The target is a T9SS type A sorting domain-containing protein from the FCB group.

Target sequence: MESYAGLTENDLSKITTVPNPFVVSSRFEVGAYGLEKTIQFHFLPPKCTIRIFNISGDLIQTIEHTNETSIDTWNLQSYNGQEVAFGVYFYHVDAQGIGEHIGKMAIIK

Starting antibody Fv, numbered sequentially along its heavy (H:) and light (L:) chains: VH: QVQLKQSDAELVKPGASVKISCKASGYTSDSYLDHWVKQKPEQGLDWIGYIVPAVDLTKYNEKFKDKVTLTADKSSSTASMHLNSLTSEDSAVYFCKRKHKGIDYWGQGTTLTVSS VL: DILMTQSHKFMSTSVGDRVSITCKASQDVRKFLAWYQQKPGRSPKVLIYSASNRSTGVPDRFTGSGSGTDFTLTISNVQSEDLTDYFCQQDVNEPLTFGVGTKLELK

The predicted pose of the binder on its target:
Amino acid sequence: MESYAGLTENDLSKITTVPNPFVVSSRFEVGAYGLEKTIQFHFLPPKCTIRIFNISGDLIQTIEHTNETSIDTWNLQSYNGQEVAFGVYFYHVDAQGIGEHIGKMAIIK
Amino acid sequence: QVQLKQSDAELVKPGASVKISCKASGYTSDSYLDHWVKQKPEQGLDWIGYIVPAVDLTKYNEKFKDKVTLTADKSSSTASMHLNSLTSEDSAVYFCKRKHKGIDYWGQGTTLTVSS
Amino acid sequence: DILMTQSHKFMSTSVGDRVSITCKASQDVRKFLAWYQQKPGRSPKVLIYSASNRSTGVPDRFTGSGSGTDFTLTISNVQSEDLTDYFCQQDVNEPLTFGVGTKLELK
């Protein structure tokens, strides 16, 4: 697979999550967006694989980002559809021909 | 070019412990995961676990949780697998593996022979 | 644990032929499936990742297909160096698991 034009490993360091931390609260249930439990990944390369781990190293979810955009989302559910616990989570981004990136995010009450 | 060089083959007695090392070269990133795999000729491949040095994260296959300890030294780019209380069932070839830019790099393998 | 089954431990073929090696997962692994080649005494080499993408440097004669639970590695125009072991691996869920392999032999 060829690398994406102009992107380097340094560009992957810009990847962030929003919100971080994610605060679970009923006070934010306003409108359609206030009911959705999602975390957005920003500055993604056009194609990559995102793997989310808890602090115990359990693989929680894998997201295959292929839509050629710079944003994708996680609905705070495990691969089995279960709501994830509060805590710190790590994510690994694997971008073919570009490199890798590890970040962290938190879900708190 | 990325290369993973593993330590030499080991011949050990039952009950002993052993350390198998895996040294990476040609790497500039610290955002990597090192996987470890056990291979016995007629039993195929078993995933042992991985280590993520950048965030001090380790994960073990439950099958190996009490047998194996994974460590890493970022300054020397060396990952290590420690096996304890060795038995003949631990005789196998052990591999380290790392993915970089979509390519899987495997060490050459370390043969462990446990014999009385 | 997700069981990866390769139904044929051995397959016979001739140089120049087309052969298909199968792998079945006990649960849906979507496209998180890799194919490896391993020659005797050597470490595995990835041929196909994400079910259908050839790894860098892998010849066009190797083709991966499938999704979900049923996967196929097809080798067209088999070469003598292709007469070795092939196995699949899923990486959707822990523990990561491998098929036991299929050995491709000269007819």

Every complex described here is a model, and every binding outcome is a prediction from those models rather than a measurement.

## Variant 1

With the starting design as template, H:glycine 102 to leucine and L:arginine 30 to tyrosine make predicted affinity fall sharply. H:Gly102, in CDR-H3, lies close to target Asp94, Gln96 and Glu100, while L:Arg30, in CDR-L1, grazes target Thr62. Leucine may crowd this polar patch, but the variant has no reliable pose to confirm that.

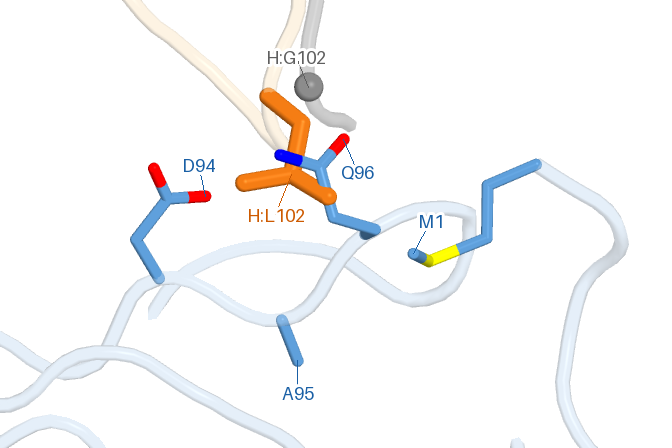
H:glycine 102 to leucine, overlaid on the template pose near target Asp94, Ala95 and Gln96, with the old side chain gray, the new one orange and target residues blue. The close-ups each come from a single predicted structure, whose polar contacts are dashed; the description keeps to bonds found in a majority of the models.

## Variant 2

Pairing H:lysine 59 to serine with L:valine 92 to leucine brings a steep fall in predicted affinity. H:Lys59, in CDR-H2, forms a salt bridge with target loop residue Asp58, which a short, neutral serine cannot replace. L:Val92, in CDR-L3, only brushes target Leu59 and Thr62. The lost charge is a plausible cause, though the new pose is uncertain.

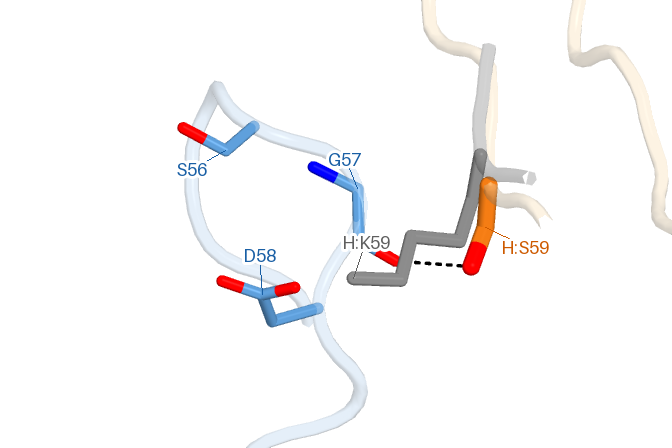
H:lysine 59 to serine, with target Ser56, Gly57 and Asp58.

## Variant 3

The mutations are H:serine 29 to alanine and L:tyrosine 49 to arginine, and predicted affinity falls. Alanine lacks the hydroxyl of H:Ser29, a CDR-H1 residue that hydrogen-bonds to target Glu9. Arginine replaces a framework ring resting against target Gln96. Either loss could matter, and no dependable pose emerges.

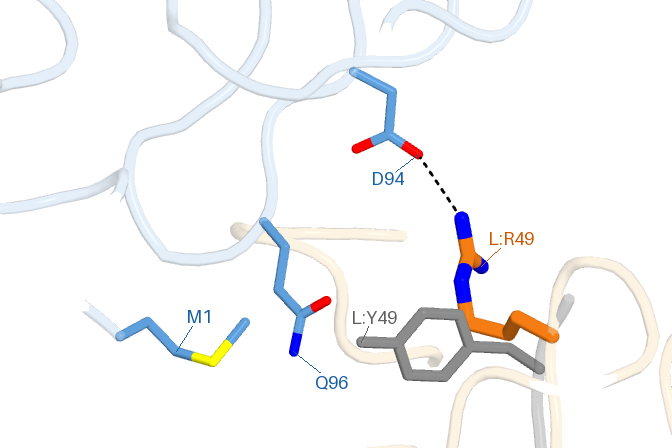
L:tyrosine 49 to arginine, with target Met1, Asp94 and Gln96.

## Variant 4

In CDR-L3, L:aspartate 91 to tryptophan and L:asparagine 93 to methionine send predicted affinity far below the template's. L:Asp91 forms a salt bridge with target Arg51, and L:Asn93 lies against target Tyr79. The variant cannot be placed with confidence, but trading a charge partner for a bulky ring is probably costly.

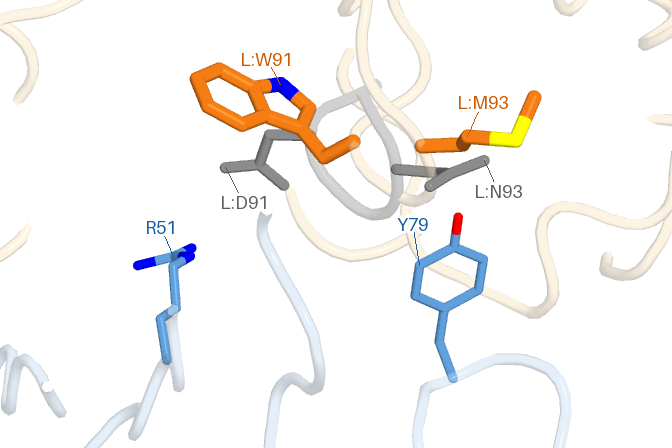
L:aspartate 91 to tryptophan and L:asparagine 93 to methionine, with target Arg51 and Tyr79.

## Variant 5

After H:lysine 59 to arginine and L:threonine 56 to isoleucine, predicted affinity falls steeply. Arginine keeps the positive charge facing target Asp58, although in a broader group. L:Thr56, in CDR-L2, has only slight contact with target Met1. The old contacts do not explain the fall, and the new ones are unresolved.

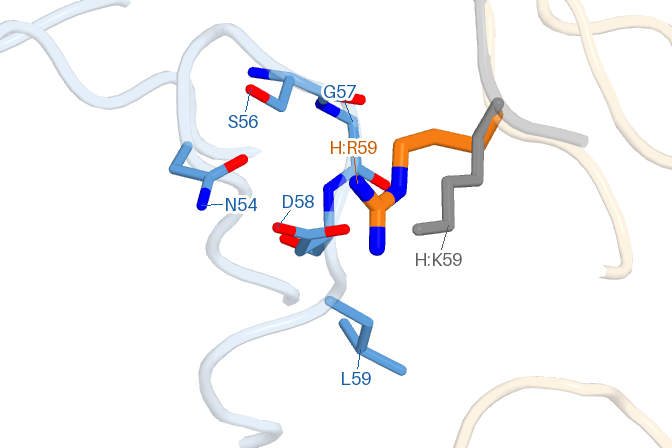
H:lysine 59 to arginine, overlaid on the template pose near target Gly57, Asp58 and Leu59.

## Variant 6

Combining H:serine 31 to arginine with L:aspartate 91 to phenylalanine makes predicted affinity fall sharply. H:Ser31, in CDR-H1, sits against target Glu100, His101 and Ile102, where a positive charge might be welcome. Phenylalanine, however, removes the salt bridge to target Arg51, as tryptophan does in variant 4. That shared loss is suggestive, though this pose is also unreliable.

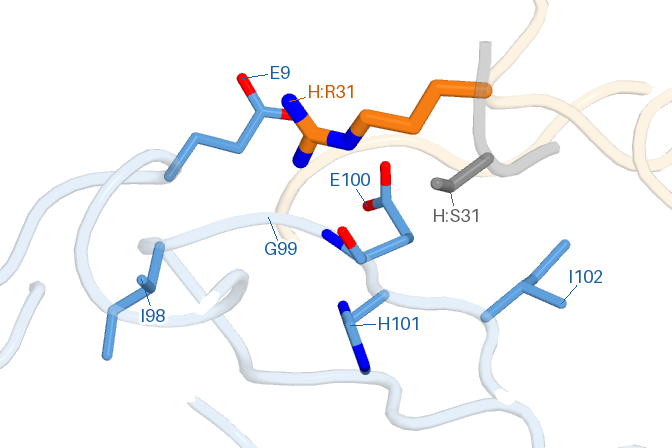
H:serine 31 to arginine, overlaid on the template pose near target Glu9, Glu100, His101 and Ile102.

## Variant 7

H:valine 55 to isoleucine, together with L:arginine 30 to tyrosine, gives a large fall in predicted affinity. H:Val55, in CDR-H2, touches target Phe90, and isoleucine preserves its hydrophobic character. The tyrosine also appears in variant 1, which makes it the likelier culprit, but there is no trustworthy pose to inspect.

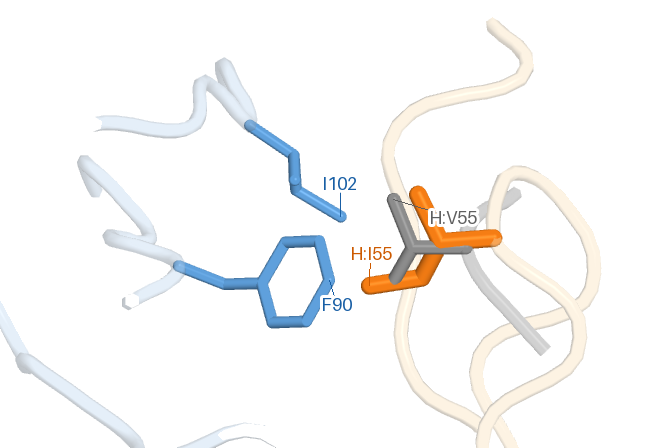
H:valine 55 to isoleucine, with target Phe90 and Ile102.

## Variant 8

With H:valine 55 to isoleucine and L:glutamate 94 to phenylalanine, predicted affinity rises. H:Ile55 keeps the contact with target Phe90 and also reaches Ile102. In CDR-L3, L:Glu94 hydrogen-bonds to the backbone of target Leu59 but holds a negative charge beside Asp58. Phenylalanine gives up the bond, removes the like charge and lies against target Phe53, Asp58 and Leu59.

Less repulsion and fuller hydrophobic contact probably explain the rise, although the two contributions cannot be separated. This variant becomes the template.

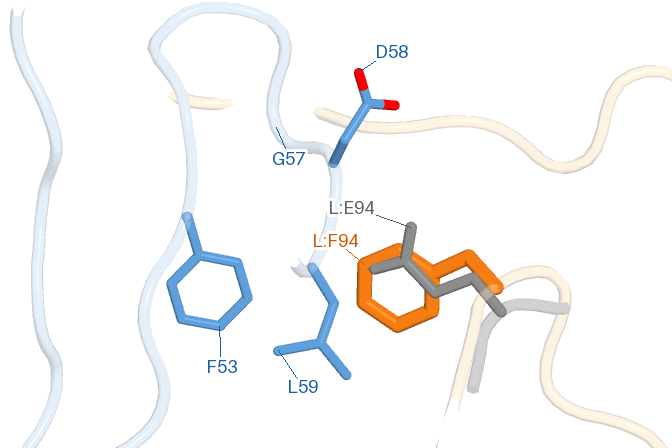
L:glutamate 94 to phenylalanine, with target Phe53, Gly57, Asp58 and Leu59.

## Variant 9

Adding H:tyrosine 32 to aspartate and H:threonine 58 to isoleucine causes predicted affinity to fall a long way. H:Tyr32, in CDR-H1, only skims target Ile102, and H:Thr58, in CDR-H2, is on the fringe of target Ser56 and Gly57. These marginal contacts do not account for the result, and the variant's placement is uncertain.

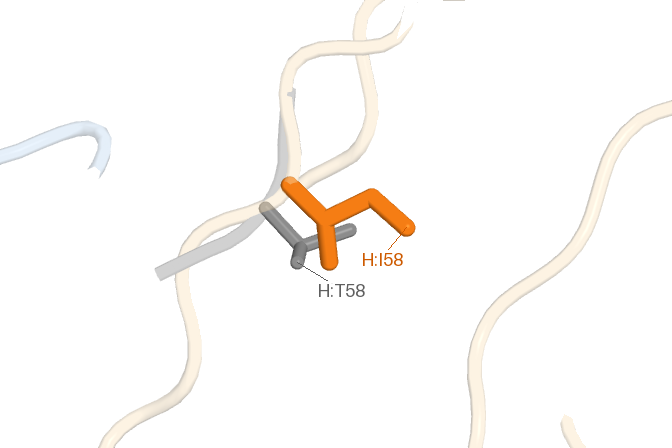
H:threonine 58 to isoleucine, with no target residue near enough to draw.

## Variant 10

Two CDR-H1 mutations, H:serine 29 to asparagine and H:leucine 33 to valine, make predicted affinity fall. H:Asn29 retains the hydrogen bond to target Glu9 and adds one to the backbone of Glu100. The shorter H:Val33, however, largely loses leucine's contact with target His92. That packing may be worth more than the extra bond.

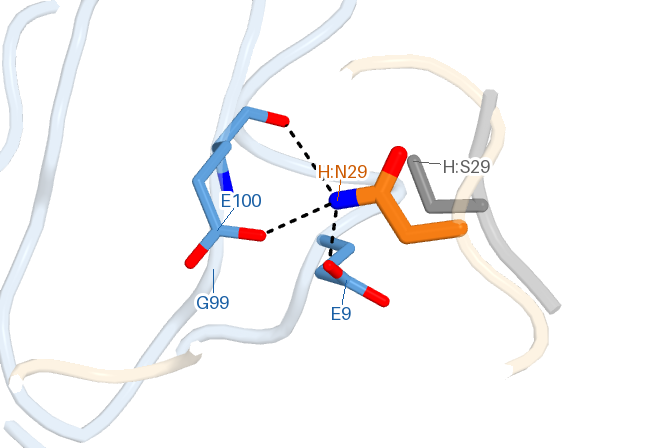
H:serine 29 to asparagine, with target Glu9, Gly99 and Glu100.

## Variant 11

For H:tyrosine 27 to tryptophan with L:lysine 31 to leucine, predicted affinity falls. H:Tyr27, in CDR-H1, hydrogen-bonds to target Glu100, whereas tryptophan makes no lasting contact. Neither residue at L:31, in CDR-L1, steadily engages the target. H:His100 also lets go of target Glu100, and H:Ser31 loses its backbone bond to target His92. A new bond from H:Thr28 to target Glu9 apparently does not compensate.

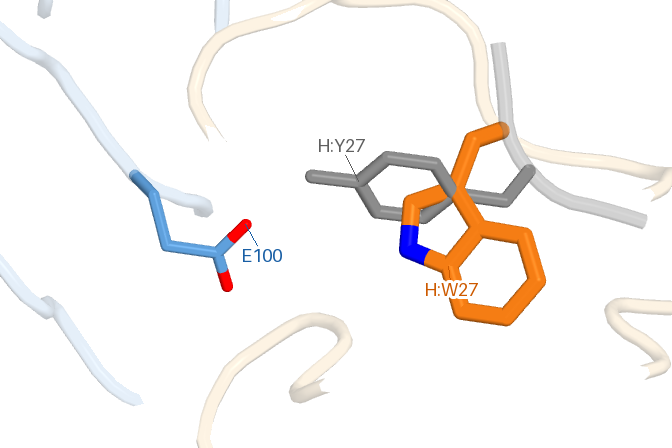
H:tyrosine 27 to tryptophan, with target Glu100.

## Variant 12

H:lysine 59 to tyrosine and H:lysine 101 to isoleucine produce a steep fall in predicted affinity. Tyrosine forfeits the salt bridge to target Asp58. H:Lys101, in CDR-H3, lies along target Gly97 and Ile98, and its backbone bonds to Gly97 and Glu100. A beta-branched isoleucine could disturb that fit, although the model settles on no clear pose.

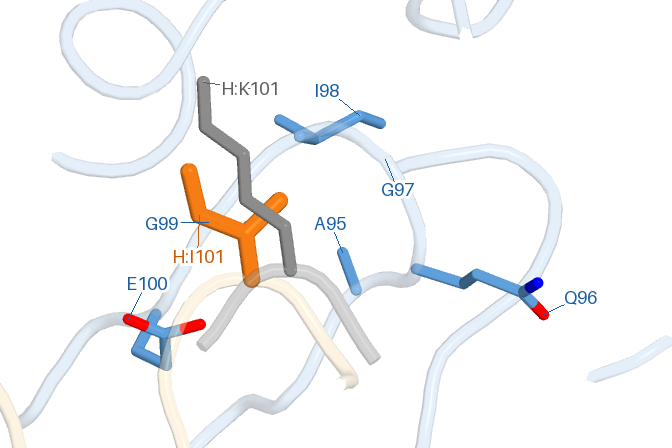
H:lysine 101 to isoleucine, overlaid on the template pose near target Gly97, Ile98 and Glu100.

## Variant 13

When H:serine 31 to leucine accompanies H:glycine 102 to histidine, predicted affinity falls sharply. Leucine offers no polar partner to target Glu100. Histidine adds bulk beside target Asp94 and Gln96, echoing variant 1. Crowding at H:102 would fit both results, but neither has a dependable pose.

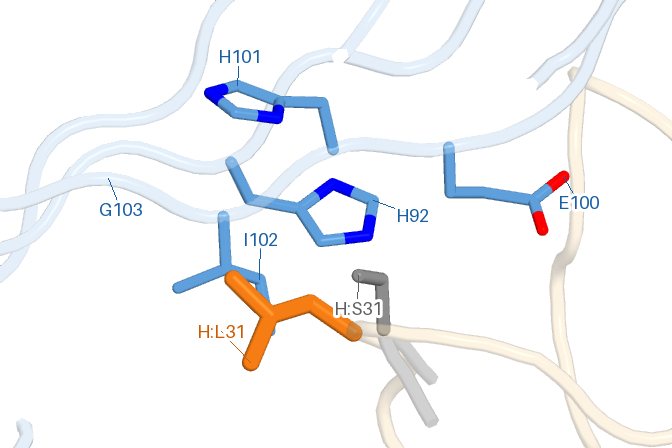
H:serine 31 to leucine, overlaid on the template pose near target His92, Glu100 and Ile102.

## Variant 14

H:serine 31 to glutamate plus H:lysine 101 to tyrosine leaves predicted affinity much lower. Glutamate introduces a negative charge near target Glu100, while tyrosine replaces the flexible lysine running along target Gly97 and Ile98. Both shift the charge unfavorably for an acidic surface, a possible explanation that the uncertain pose cannot confirm.

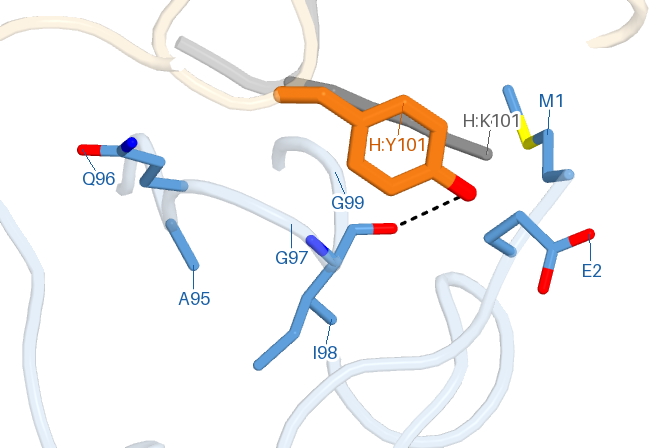
H:lysine 101 to tyrosine, with target Gln96, Gly97 and Ile98.

## Variant 15

With H:serine 31 to lysine and H:threonine 58 to isoleucine, predicted affinity rises sharply. H:Lys31 keeps the backbone bond to target His92 and the contacts with Glu100 and Ile102. H:Ile58 remains peripheral, but neighboring H:Leu57 gains contact with target Phe53 and Phe90. The H:Tyr27 bond to target Glu100 and the H:Lys99 salt bridge to target Asp94 are lost.

Positive charge near the target's glutamates and closer CDR-H2 packing may both help. Charge at H:31 is no guarantee, since variant 6 carries arginine there alongside a different mutation. This variant is the new template.

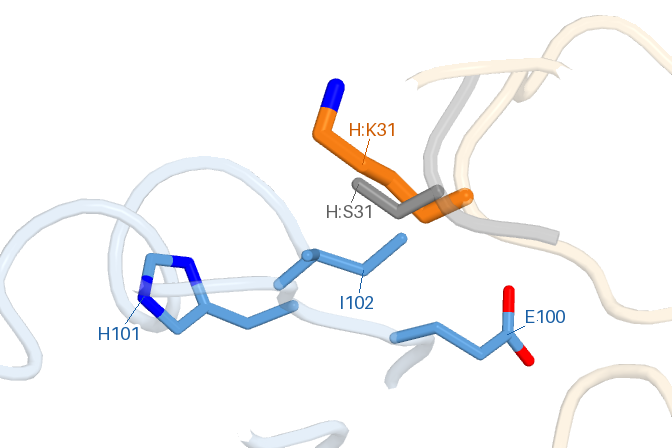
H:serine 31 to lysine, with target Glu100, His101 and Ile102.

## Variant 16

Under H:lysine 59 to arginine and L:valine 92 to tryptophan, predicted affinity falls steeply. H:Arg59 preserves the salt bridge to target Asp58. L:Trp92 meets target Thr62, whereas valine in this template rests against Tyr79. L:Arg30 loses its hydrogen bonds to target Gln61 and the Thr62 backbone, perhaps displaced by the large ring. Arginine may share the blame, as variant 5 also contains it.

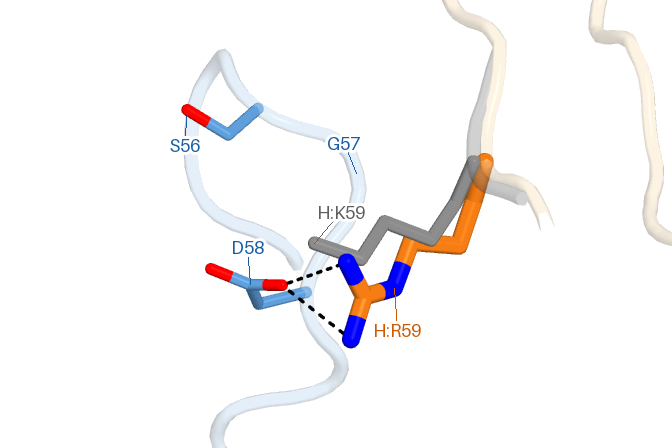
H:lysine 59 to arginine, with target Ser56, Gly57 and Asp58.

## Variant 17

H:tyrosine 27 to tryptophan and H:tyrosine 50 to phenylalanine bring a large fall in predicted affinity. In CDR-H2, H:Phe50 still touches target Phe53 but loses tyrosine's contact with Gly57, including the hydrogen bond to its backbone. H:Trp27 gives up a faint contact with target Glu100, and H:Ser29 loses its bond to target Glu9. The missing H:50 hydroxyl probably matters, although the tryptophan also accompanies a fall in variant 11.

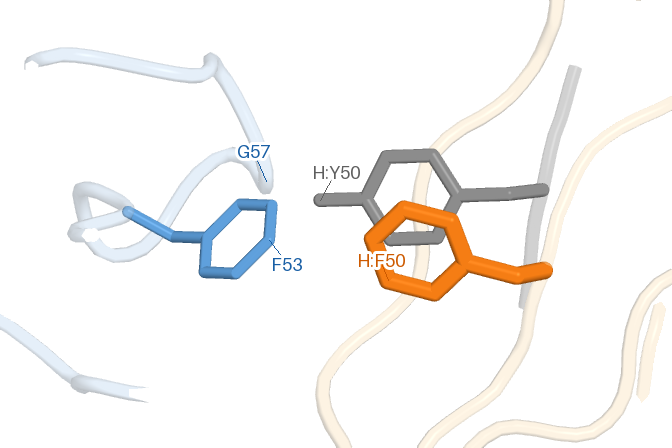
H:tyrosine 50 to phenylalanine, with target Phe53 and Gly57.

## Variant 18

Following H:tyrosine 32 to aspartate and H:valine 52 to isoleucine, predicted affinity rises. H:Ile52, in CDR-H2, lightly touches target Phe53 as well as Ile102, and H:Lys101 gains contact with target Gly99. Against that, H:Asp32 replaces a disengaged tyrosine with a like charge near target Glu100, and H:Ser29 loses its bond to target Glu9. The contacts explain the rise poorly. Both mutations are kept.

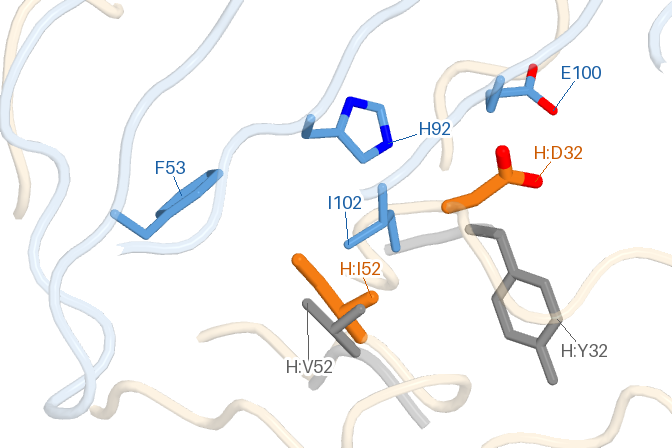
H:tyrosine 32 to aspartate and H:valine 52 to isoleucine, with target Phe53, His92, Glu100 and Ile102.

## The final design

Variant 18 is the best overall, with a confidently modeled interface and predicted affinity far above the start. It carries H:Lys31, H:Asp32, H:Ile52, H:Ile55, H:Ile58 and L:Phe94. It thus includes both mutations of variant 9, whose effects appear to depend on the surrounding sequence.

Final sequence: VH: QVQLKQSDAELVKPGASVKISCKASGYTSDKDLDHWVKQKPEQGLDWIGYIIPAIDLIKYNEKFKDKVTLTADKSSSTASMHLNSLTSEDSAVYFCKRKHKGIDYWGQGTTLTVSS VL: DILMTQSHKFMSTSVGDRVSITCKASQDVRKFLAWYQQKPGRSPKVLIYSASNRSTGVPDRFTGSGSGTDFTLTISNVQSEDLTDYFCQQDVNFPLTFGVGTKLELK

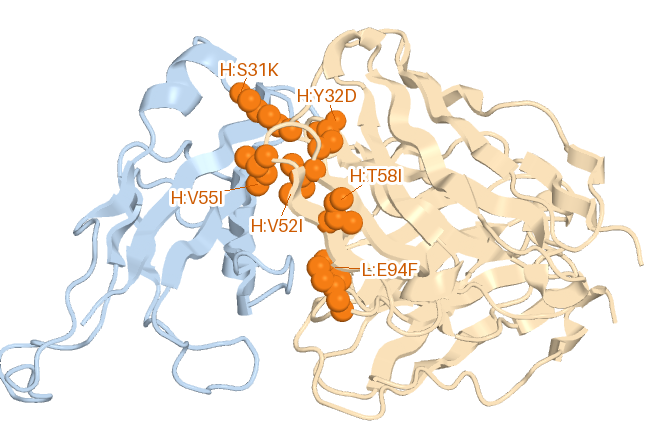
The whole final complex, with the target pale blue, the binder pale orange and side chains that differ from the start as orange spheres.

## What the target wants

The predictions favor hydrophobic side chains over the target's strand residues Phe53, Phe90, His92 and Ile102. H:Leu33, H:Ile55, H:Leu57 and L:Phe94 supply that coverage, while H:Tyr50 combines a ring against Phe53 with a hydroxyl for the Gly57 backbone.

Around this patch, they favor lysines facing acidic residues. In the final model, H:Lys59 pairs with target Asp58, H:Lys31 bridges to target Glu9, and H:Lys101 follows target Gly97 to Gly99 while its backbone bonds to Glu100. On the light chain, L:Arg30 provides hydrogen bonds to target Gln61 and Thr62.

They disfavor a negative charge at L:94 beside target Asp58, added bulk at H:102 or L:92, tryptophan at H:27, and aromatic replacements for L:Asp91, the starting partner of target Arg51. Every replacement tried at H:Lys59, even arginine, accompanies a fall in predicted affinity. Because mutations always come in pairs, these preferences are inferences, and each is worth checking on the template in hand.